Designing a nanobody against a HicA family toxin

The target was a HicA family toxin from a type II toxin-antitoxin system, or possibly one domain of it: MSYRDVARKLATLGCREVPRKGGGSHRKWLNPASGQSTVVPDWGSKDLKTGTVRGVVKQLGLSQIDFDAA

The binder was a nanobody that began with this sequence: EVQLVESGGGVVQPGRSLRLSCAASGFTISDYNMHWVRQAPGKGLEWIGNILKNGNTYYNPSLKSLVTISRDDSTNTLYLQMNSLRAEDTAIYYCARLKRAPTPLRVTRGSYDSWGKGTLVTVSS

Predicted complex (target, then binder):
Amino acid sequence: MSYRDVARKLATLGCREVPRKGGGSHRKWLNPASGQSTVVPDWGSKDLKTGTVRGVVKQLGLSQIDFDAA
Amino acid sequence: EVQLVESGGGVVQPGRSLRLSCAASGFTISDYNMHWVRQAPGKGLEWIGNILKNGNTYYNPSLKSLVTISRDDSTNTLYLQMNSLRAEDTAIYYCARLKRAPTPLRVTRGSYDSWGKGTLVTVSS
Repeated sequence: MSYRDVARKLATLGCREVPRKGGGSHRKWLNPASGQSTVVPDWGSKDLKTGTVRGVVKQLGLSQIDFDAA
Repeated sequence: EVQLVESGGGVVQPGRSLRLSCAASGFTISDYNMHWVRQAPGKGLEWIGNILKNGNTYYNPSLKSLVTISRDDSTNTLYLQMNSLRAEDTAIYYCARLKRAPTPLRVTRGSYDSWGKGTLVTVSS
């Protein structure tokens, strides 16, 4: 699952990317319902590790079931 | 005993504004993340927005320009200002105290440990 796939699922669930000056390979994401945030690596088309994706879901306070079905 | 009591609902014409109140007792609202949630007839729960302990507010993107959430710590009261009301805004409006982070577009009653009874807003020409 690449960054684009993860970002699409997060947006579908109602999370949003927080813009950052200067850019970089890491994108900040916010769950607005709780104020929780995390950083997601953007490696282009390269897949993120499964553990990294699970960590993002947990740090944003999302349901893993909802994320998988999104 | 924790109580939340919404008020200010009623019948309003399209395009008008309405301010809802939520009086809290049994706890201090500034110690919690507080939400507004609504349920239209025959539909599921829809998250409107929140005000967090730190004072930050976040809104459902579909409503962002139409609603404002605030609180008055001296009266322990939460407010929802709604502008440019439409027929689709007809719903029961609830204030709720957050227990666990919800998925924003998949909110359920289980995310909250306290709810008000709700106040009905009917937008009708």

Residues are numbered sequentially along each chain, without an antibody numbering scheme. All structures and binding effects described here were computed, and would need experiments to confirm them.

The site centred on target residues L30 to G35, which run from one strand through a short loop into another. Beside them lay target L13 and G14, and a stretch from G61 to D66. Of the binder's three recognition loops, CDR1 and CDR2 met the short loop: H35 hydrogen-bonded to the backbone of target A33, and N50 to that of P32 and A33. CDR3 reached across to the neighbouring segments. Each mutant was made from the best design so far, called the working design, and compared with it.

The first mutant combined Y58→L and L105→M, and the predicted consequence for complex formation was a large loss. Binder Y58 had rested against target L30 and P32, while binder L105 had touched target L13 and G14. The mutant could not be placed reliably on the target, so its contacts were unknown. Aromatic rings often pack well against proline, which may have made Y58 costly to lose.

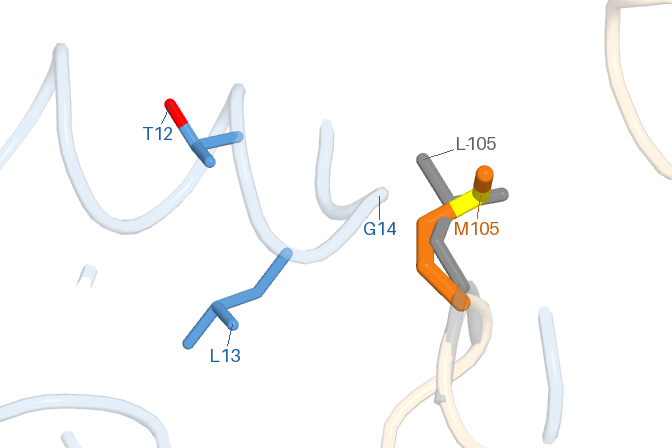
Binder L105→M is shown near target T12, L13 and G14, with the old side chain gray, the new one orange and the target residues blue. These views use one predicted model apiece and draw its polar contacts as dashes; the discussion ignores those that don't recur across predictions.

With H35→M and P102→L in place, predicted binding was far weaker than for the working design. Both original residues had touched target A33, and no dependable arrangement of the complex emerged. Methionine cannot donate a side-chain hydrogen bond as histidine can, a plausible cost that could not be separated from the effect of the leucine.

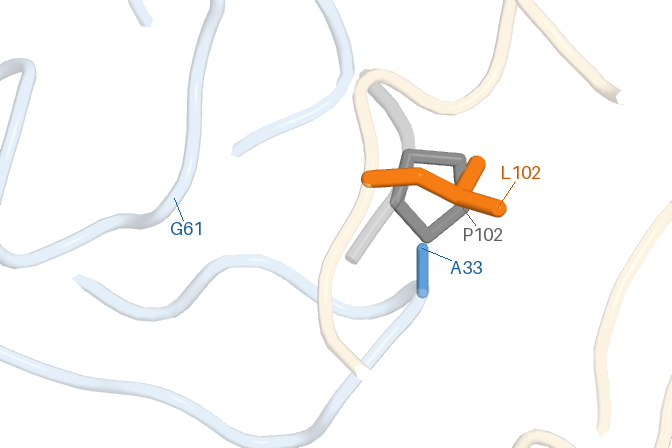
Binder P102→L is shown with target A33 and G61.

Introduced together, P104→M and L105→F were a setback for modelled binding. Binder P104 had nestled among target G14, N31, P32 and A33. The new contacts were uncertain, but a flexible methionine and a bulky phenylalanine may have fitted poorly where a compact proline had helped shape the loop.

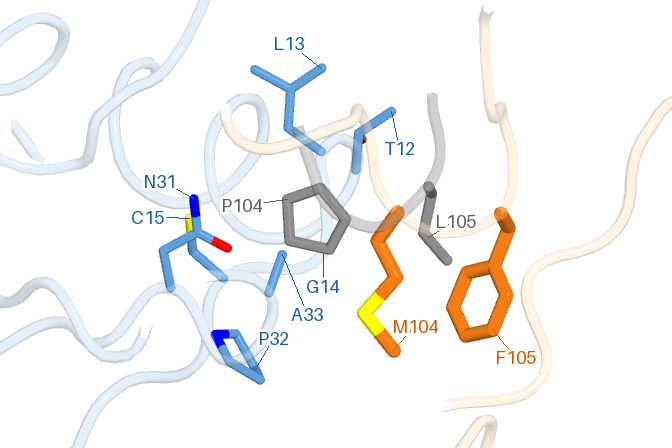
Binder P104→M and L105→F are shown with target T12 to C15 and N31 to A33.

N33→Q and R106→Q were predicted to impair binding severely. Binder N33 had only grazed target S34, and binder R106 had lain against target L13 and D66. Glutamine lengthened the first side chain and removed the second's positive charge near an acidic residue. Either could have mattered, but the modelled complex was too uncertain to tell.

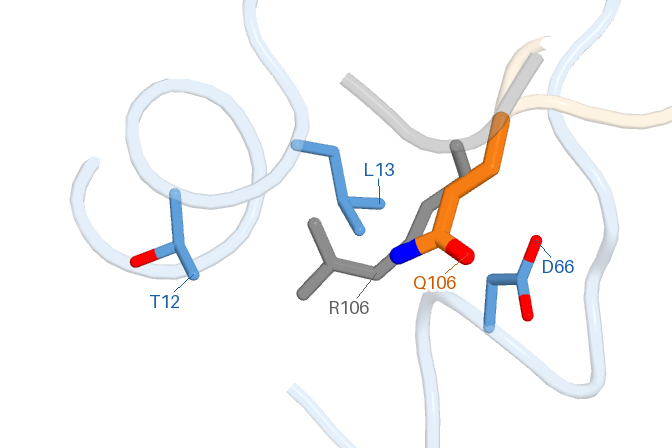
Binder R106→Q is overlaid on the working design's pose, beside target T12, L13 and D66.

When it came to H35→Y and L52→T, computed binding got much worse. Binder H35 had bonded to the backbone of target A33, and binder L52 had leaned on target S34. The mutant had no clear placement. Tyrosine can donate a hydrogen bond, but its longer reach may have been unsuitable so close to the target loop.

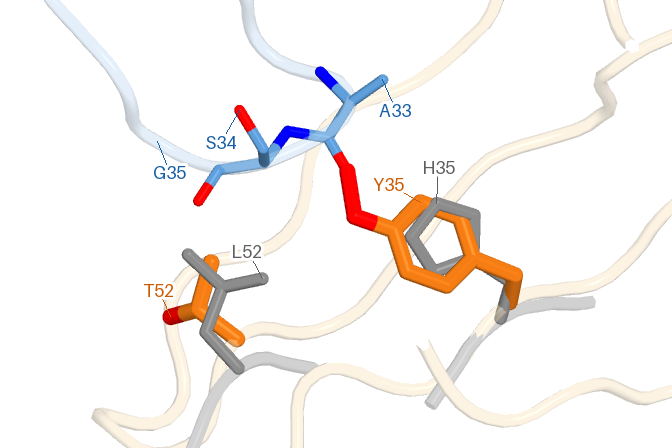
Binder H35→Y and L52→T are shown with target A33, S34 and G35.

For P102→A and Y112→F, predicted binding held about level. Binder A102 kept the backbone hydrogen bond to target N31, lost the packing against A33 and gained a backbone bond to G61. Unlike proline, alanine has a backbone NH to donate, which may explain the new bond. Binder T103 also gained contact with target D66, while binder position 112 made no lasting contact in either form. Gains and losses may have cancelled, and the starting sequence remained the working design.

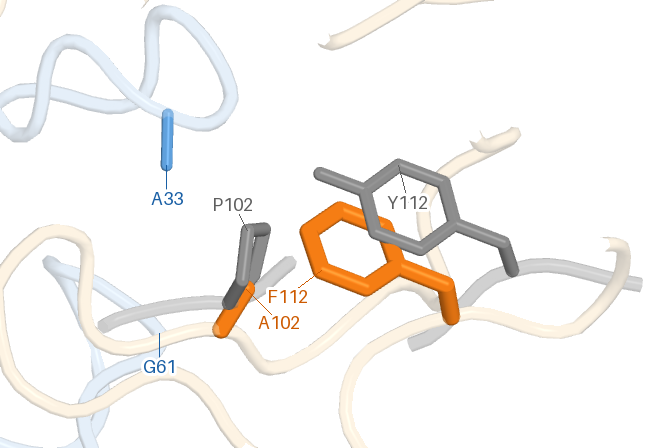
Binder P102→A and Y112→F are shown with target A33 and G61.

The computed consequence of N50→F and P102→H was a large loss of binding. Phenylalanine has no polar group to replace the hydrogen bonds from binder N50 to target P32 and A33, and histidine added bulk where binder P102 had met target A33. These were plausible causes only, since the mutant's position was unresolved.

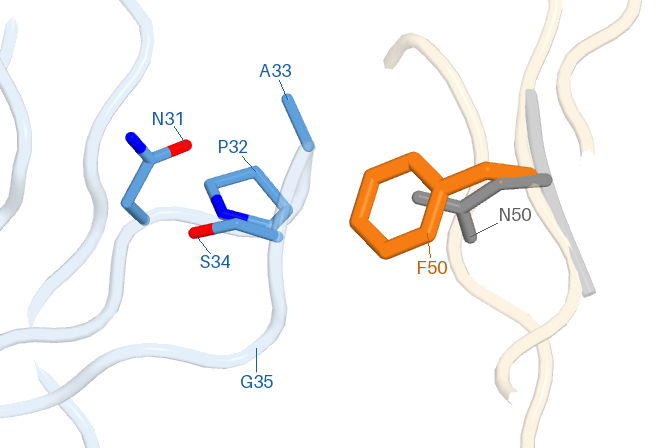
Binder N50→F is overlaid on the working design's pose, beside target N31 to G35.

With L52→N and P102→V in place, predicted binding was far stronger, and this mutant became the working design. Like alanine, binder V102 bonded through its backbone to target N31 and G61, but it also packed against A33 and S34. Binder N52 only brushed target S34 and G35. Elsewhere, binder N33 gained hydrogen bonds to the backbone of target A33 and S34, binder T103 met target D66, and binder R106 lost its packing on target L13. Valine seemed to combine a free backbone NH with useful bulk, although the change at 52 may also have let the target loop settle against the binder.

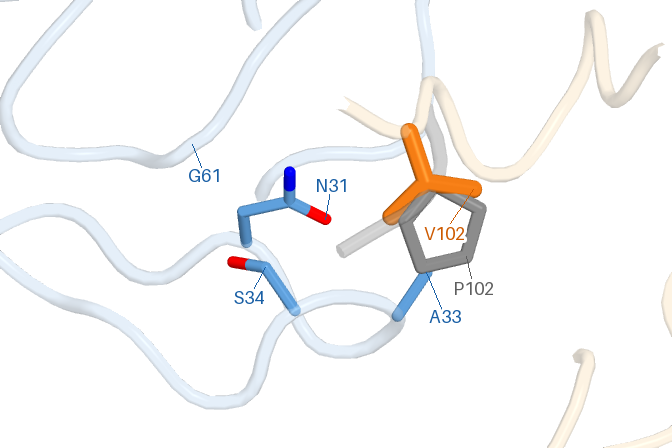
Binder P102→V is shown with target N31, A33, S34 and G61.

Introduced into this new working design, N33→S and N50→W were a major setback for predicted binding. Both asparagines had hydrogen-bonded to the backbone of the target loop. No trustworthy pose was found, but serine may have been too short to reach and tryptophan too large to fit.

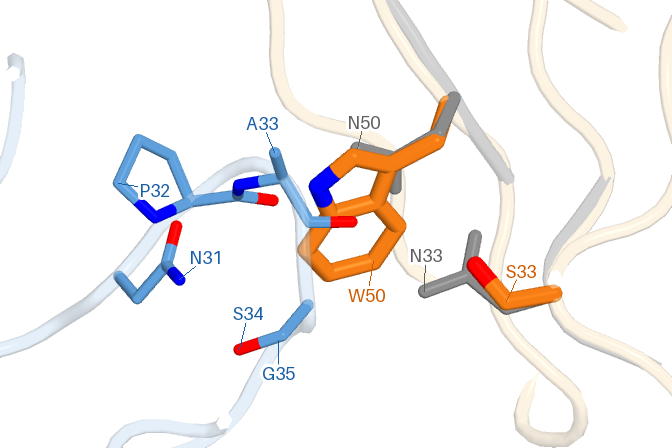
Binder N50→W and N33→S are overlaid on the working design's pose, beside target N31 to G35.

T103→S and L105→G were expected from the modelling to impair binding greatly. Binder S103 still touched target L13 and hydrogen-bonded to D66, but lost threonine's packing against L62 and D66 and its bond to the S63 backbone. Binder G105 kept the backbone bond to target L13 without leucine's packing. Nearby, binder A101 gained contact with target S63, binder P104 traded target N31 for L13, and binder R106 left target D66. Removing threonine's methyl group and the leucine side chain together may have left CDR3 poorly seated.

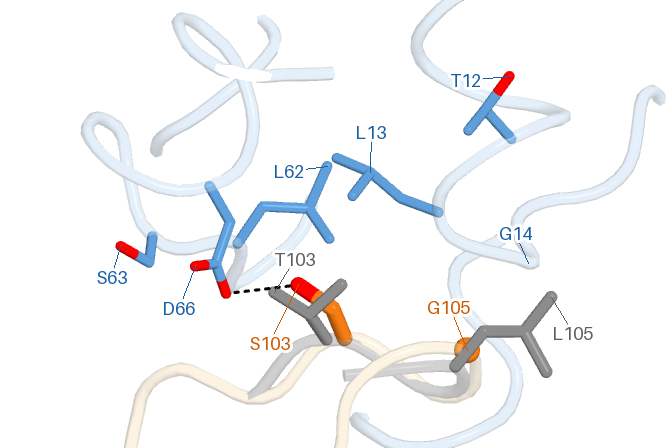
Binder T103→S and L105→G are shown with target T12 to G14, L62, S63 and D66.

As for H35→M and Y58→L, modelled binding got far worse. The substitutions removed the histidine that bonded to target A33 and the ring that covered target L30 and P32, and left the binding geometry undetermined. Each had already appeared in an unfavourable pair, though neither was tested alone.

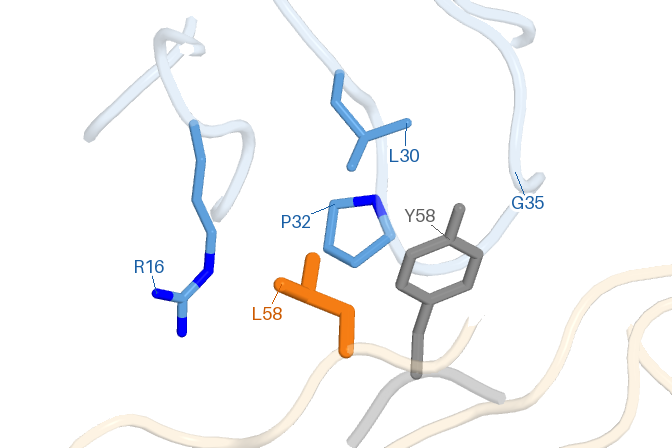
Binder Y58→L is shown with target R16, L30, P32 and G35.

Next came Y59→Q and V102→F, with which predicted binding worsened sharply. Binder Y59 had only skimmed target R16, whereas binder V102 had sat closely against target A33 and S34. Crowding by phenylalanine was therefore a reasonable guess, with no reliable structure to check it against.

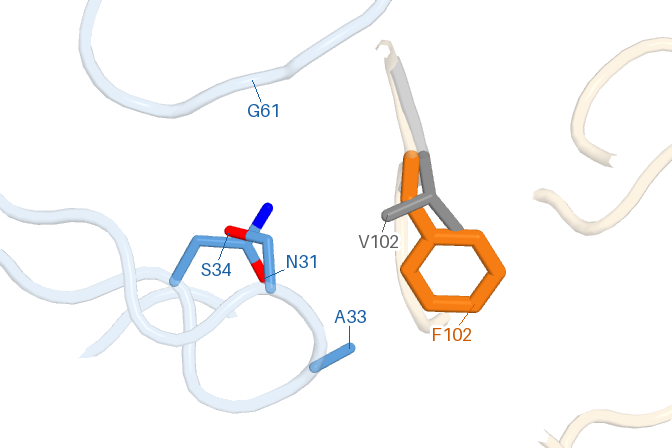
Binder V102→F is shown with target N31, A33, S34 and G61.

A101→P and L105→G brought a predicted gain in complex formation, and both were carried into the working design. Binder P101 packed against target L62 as alanine had. Binder G105 kept the backbone bond to target L13 but gave up packing on L13 and G14, and binder T103 lost its bond to target S63. The contacts did not explain the gain, though proline may have stiffened CDR3 in a useful shape. Because L105→G had also accompanied T103→S, that earlier loss now seemed more likely to involve the serine.

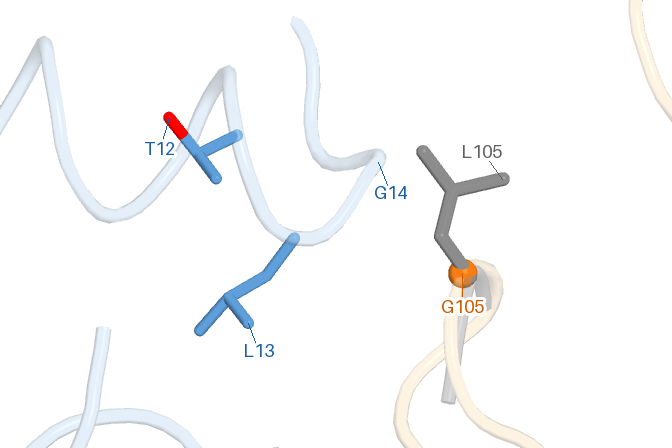
Binder L105→G is shown with target T12, L13 and G14.

With Y58→F and L98→Y in place, computed binding was far weaker than for the updated working design. Binder Y58 had covered target L30, P32 and G35, and binder L98 had lightly touched target A33 and S34. Without a credible pose, the missing hydroxyl at 58 and the extra bulk at 98 both remained possible causes.

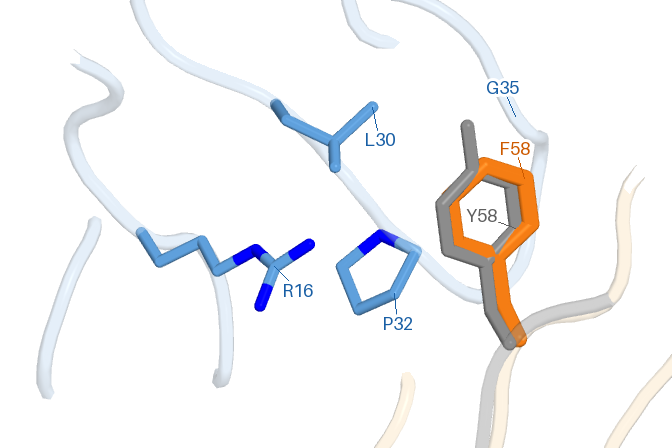
Binder Y58→F is shown with target R16, L30, P32 and G35.

Introduced as a pair, N50→R and G105→N were a severe setback for predicted binding. Binder N50 had bonded to the backbone of target P32 and A33, and binder G105 to that of target L13. The new contacts could not be assigned, but a long, charged arginine seemed unlikely to reproduce the geometry of a short amide.

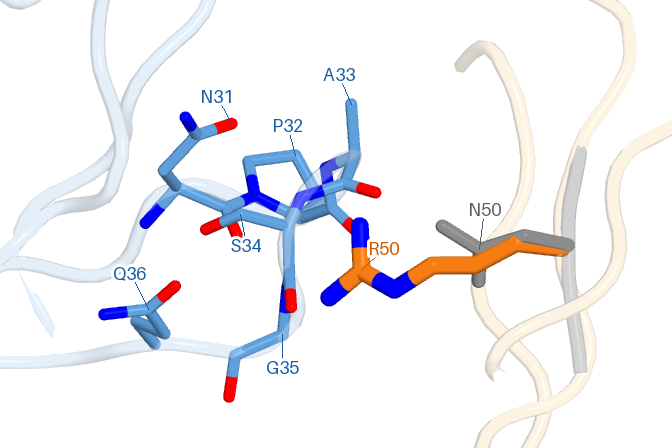
Binder N50→R is overlaid on the working design's pose, beside target N31 to Q36.

N33→D and N52→D were predicted to weaken binding greatly. Binder N33 had bonded to the backbone of target A33 and S34, with binder N52 at the edge of that loop. Aspartate resembles asparagine in shape, but it is negatively charged and cannot donate hydrogen bonds to backbone carbonyls. This may explain the loss, although the mutant's placement was uncertain.

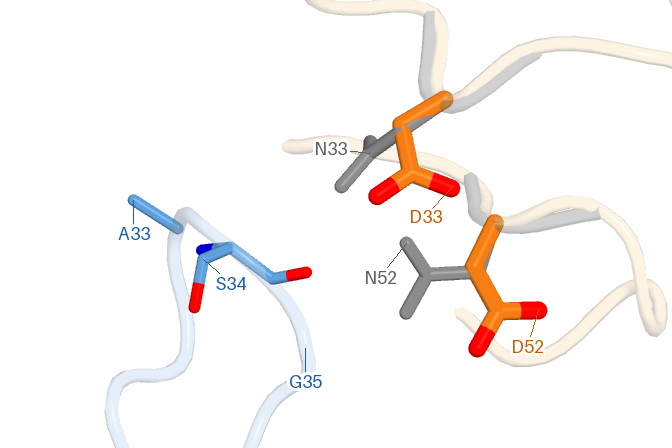
Binder N33→D and N52→D are overlaid on the working design's pose, beside target A33, S34 and G35.

When it came to V102→A and G110→D, modelled binding got much worse. Binder V102 had packed against target A33 and S34, binder G110 had made no persistent contact, and the mutant gave no well-defined complex. Alanine had earlier seemed roughly equal to proline, so it may have surrendered valine's packing. Replacing the flexible glycine could also have distorted CDR3.

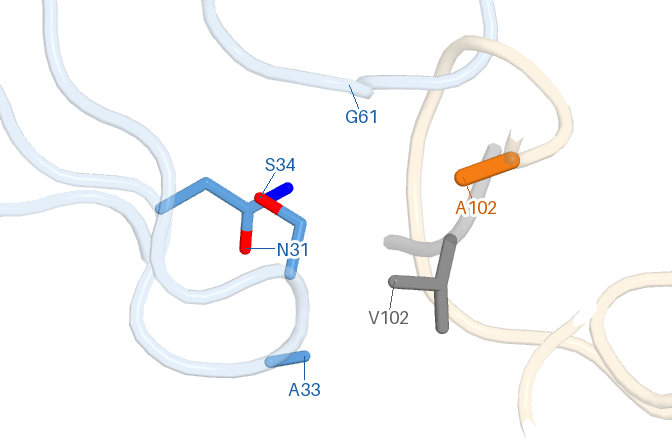
Binder V102→A is overlaid on the working design's pose, beside target N31, A33, S34 and G61.

The best design overall carried L52→N, A101→P, P102→V and L105→G. It had a confidently modelled interface and was predicted to bind far better than the starting nanobody.

Its sequence was: EVQLVESGGGVVQPGRSLRLSCAASGFTISDYNMHWVRQAPGKGLEWIGNINKNGNTYYNPSLKSLVTISRDDSTNTLYLQMNSLRAEDTAIYYCARLKRPVTPGRVTRGSYDSWGKGTLVTVSS

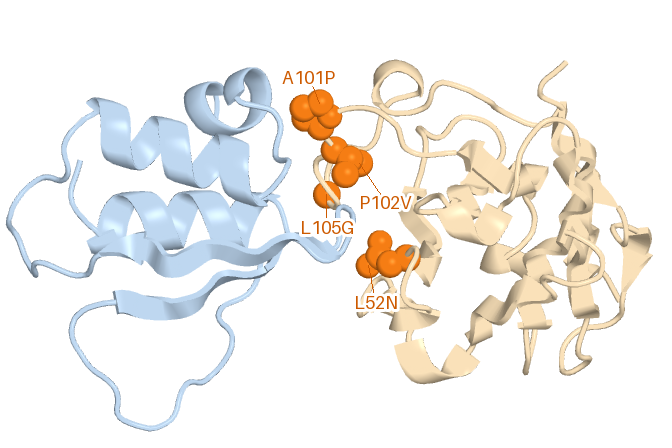
The whole final complex is shown with the target pale blue, the binder pale orange and the side chains that differ from the start as orange spheres.

For this target, the predictions favoured a binder that grips the backbone of the target's P32 to S34 loop with compact hydrogen-bond donors, here binder N33, H35 and N50. Aromatic residues flanked them, with framework W47 against target P32 and A33, and binder Y58 against target L30, P32 and G35. A small, neutral asparagine was accepted at the edge, at binder position 52.

In CDR3, the predictions favoured proline at 101 against target L62, and a small branched valine at 102 whose backbone could bond to target N31 and G61. They also favoured keeping binder T103 among target L13, L62 and D66, and binder P104 between target G14 and the central loop. Binder position 105 needed no side chain to bond to target L13, which binder R106 also touched in the final complex.

The predictions argued against bulky replacements at binder positions 50 and 102, acidic residues beside the target loop, and changes to binder N33, H35, Y58, T103 or P104. Since every mutant carried two substitutions, these preferences for individual positions remained inferences from pairs.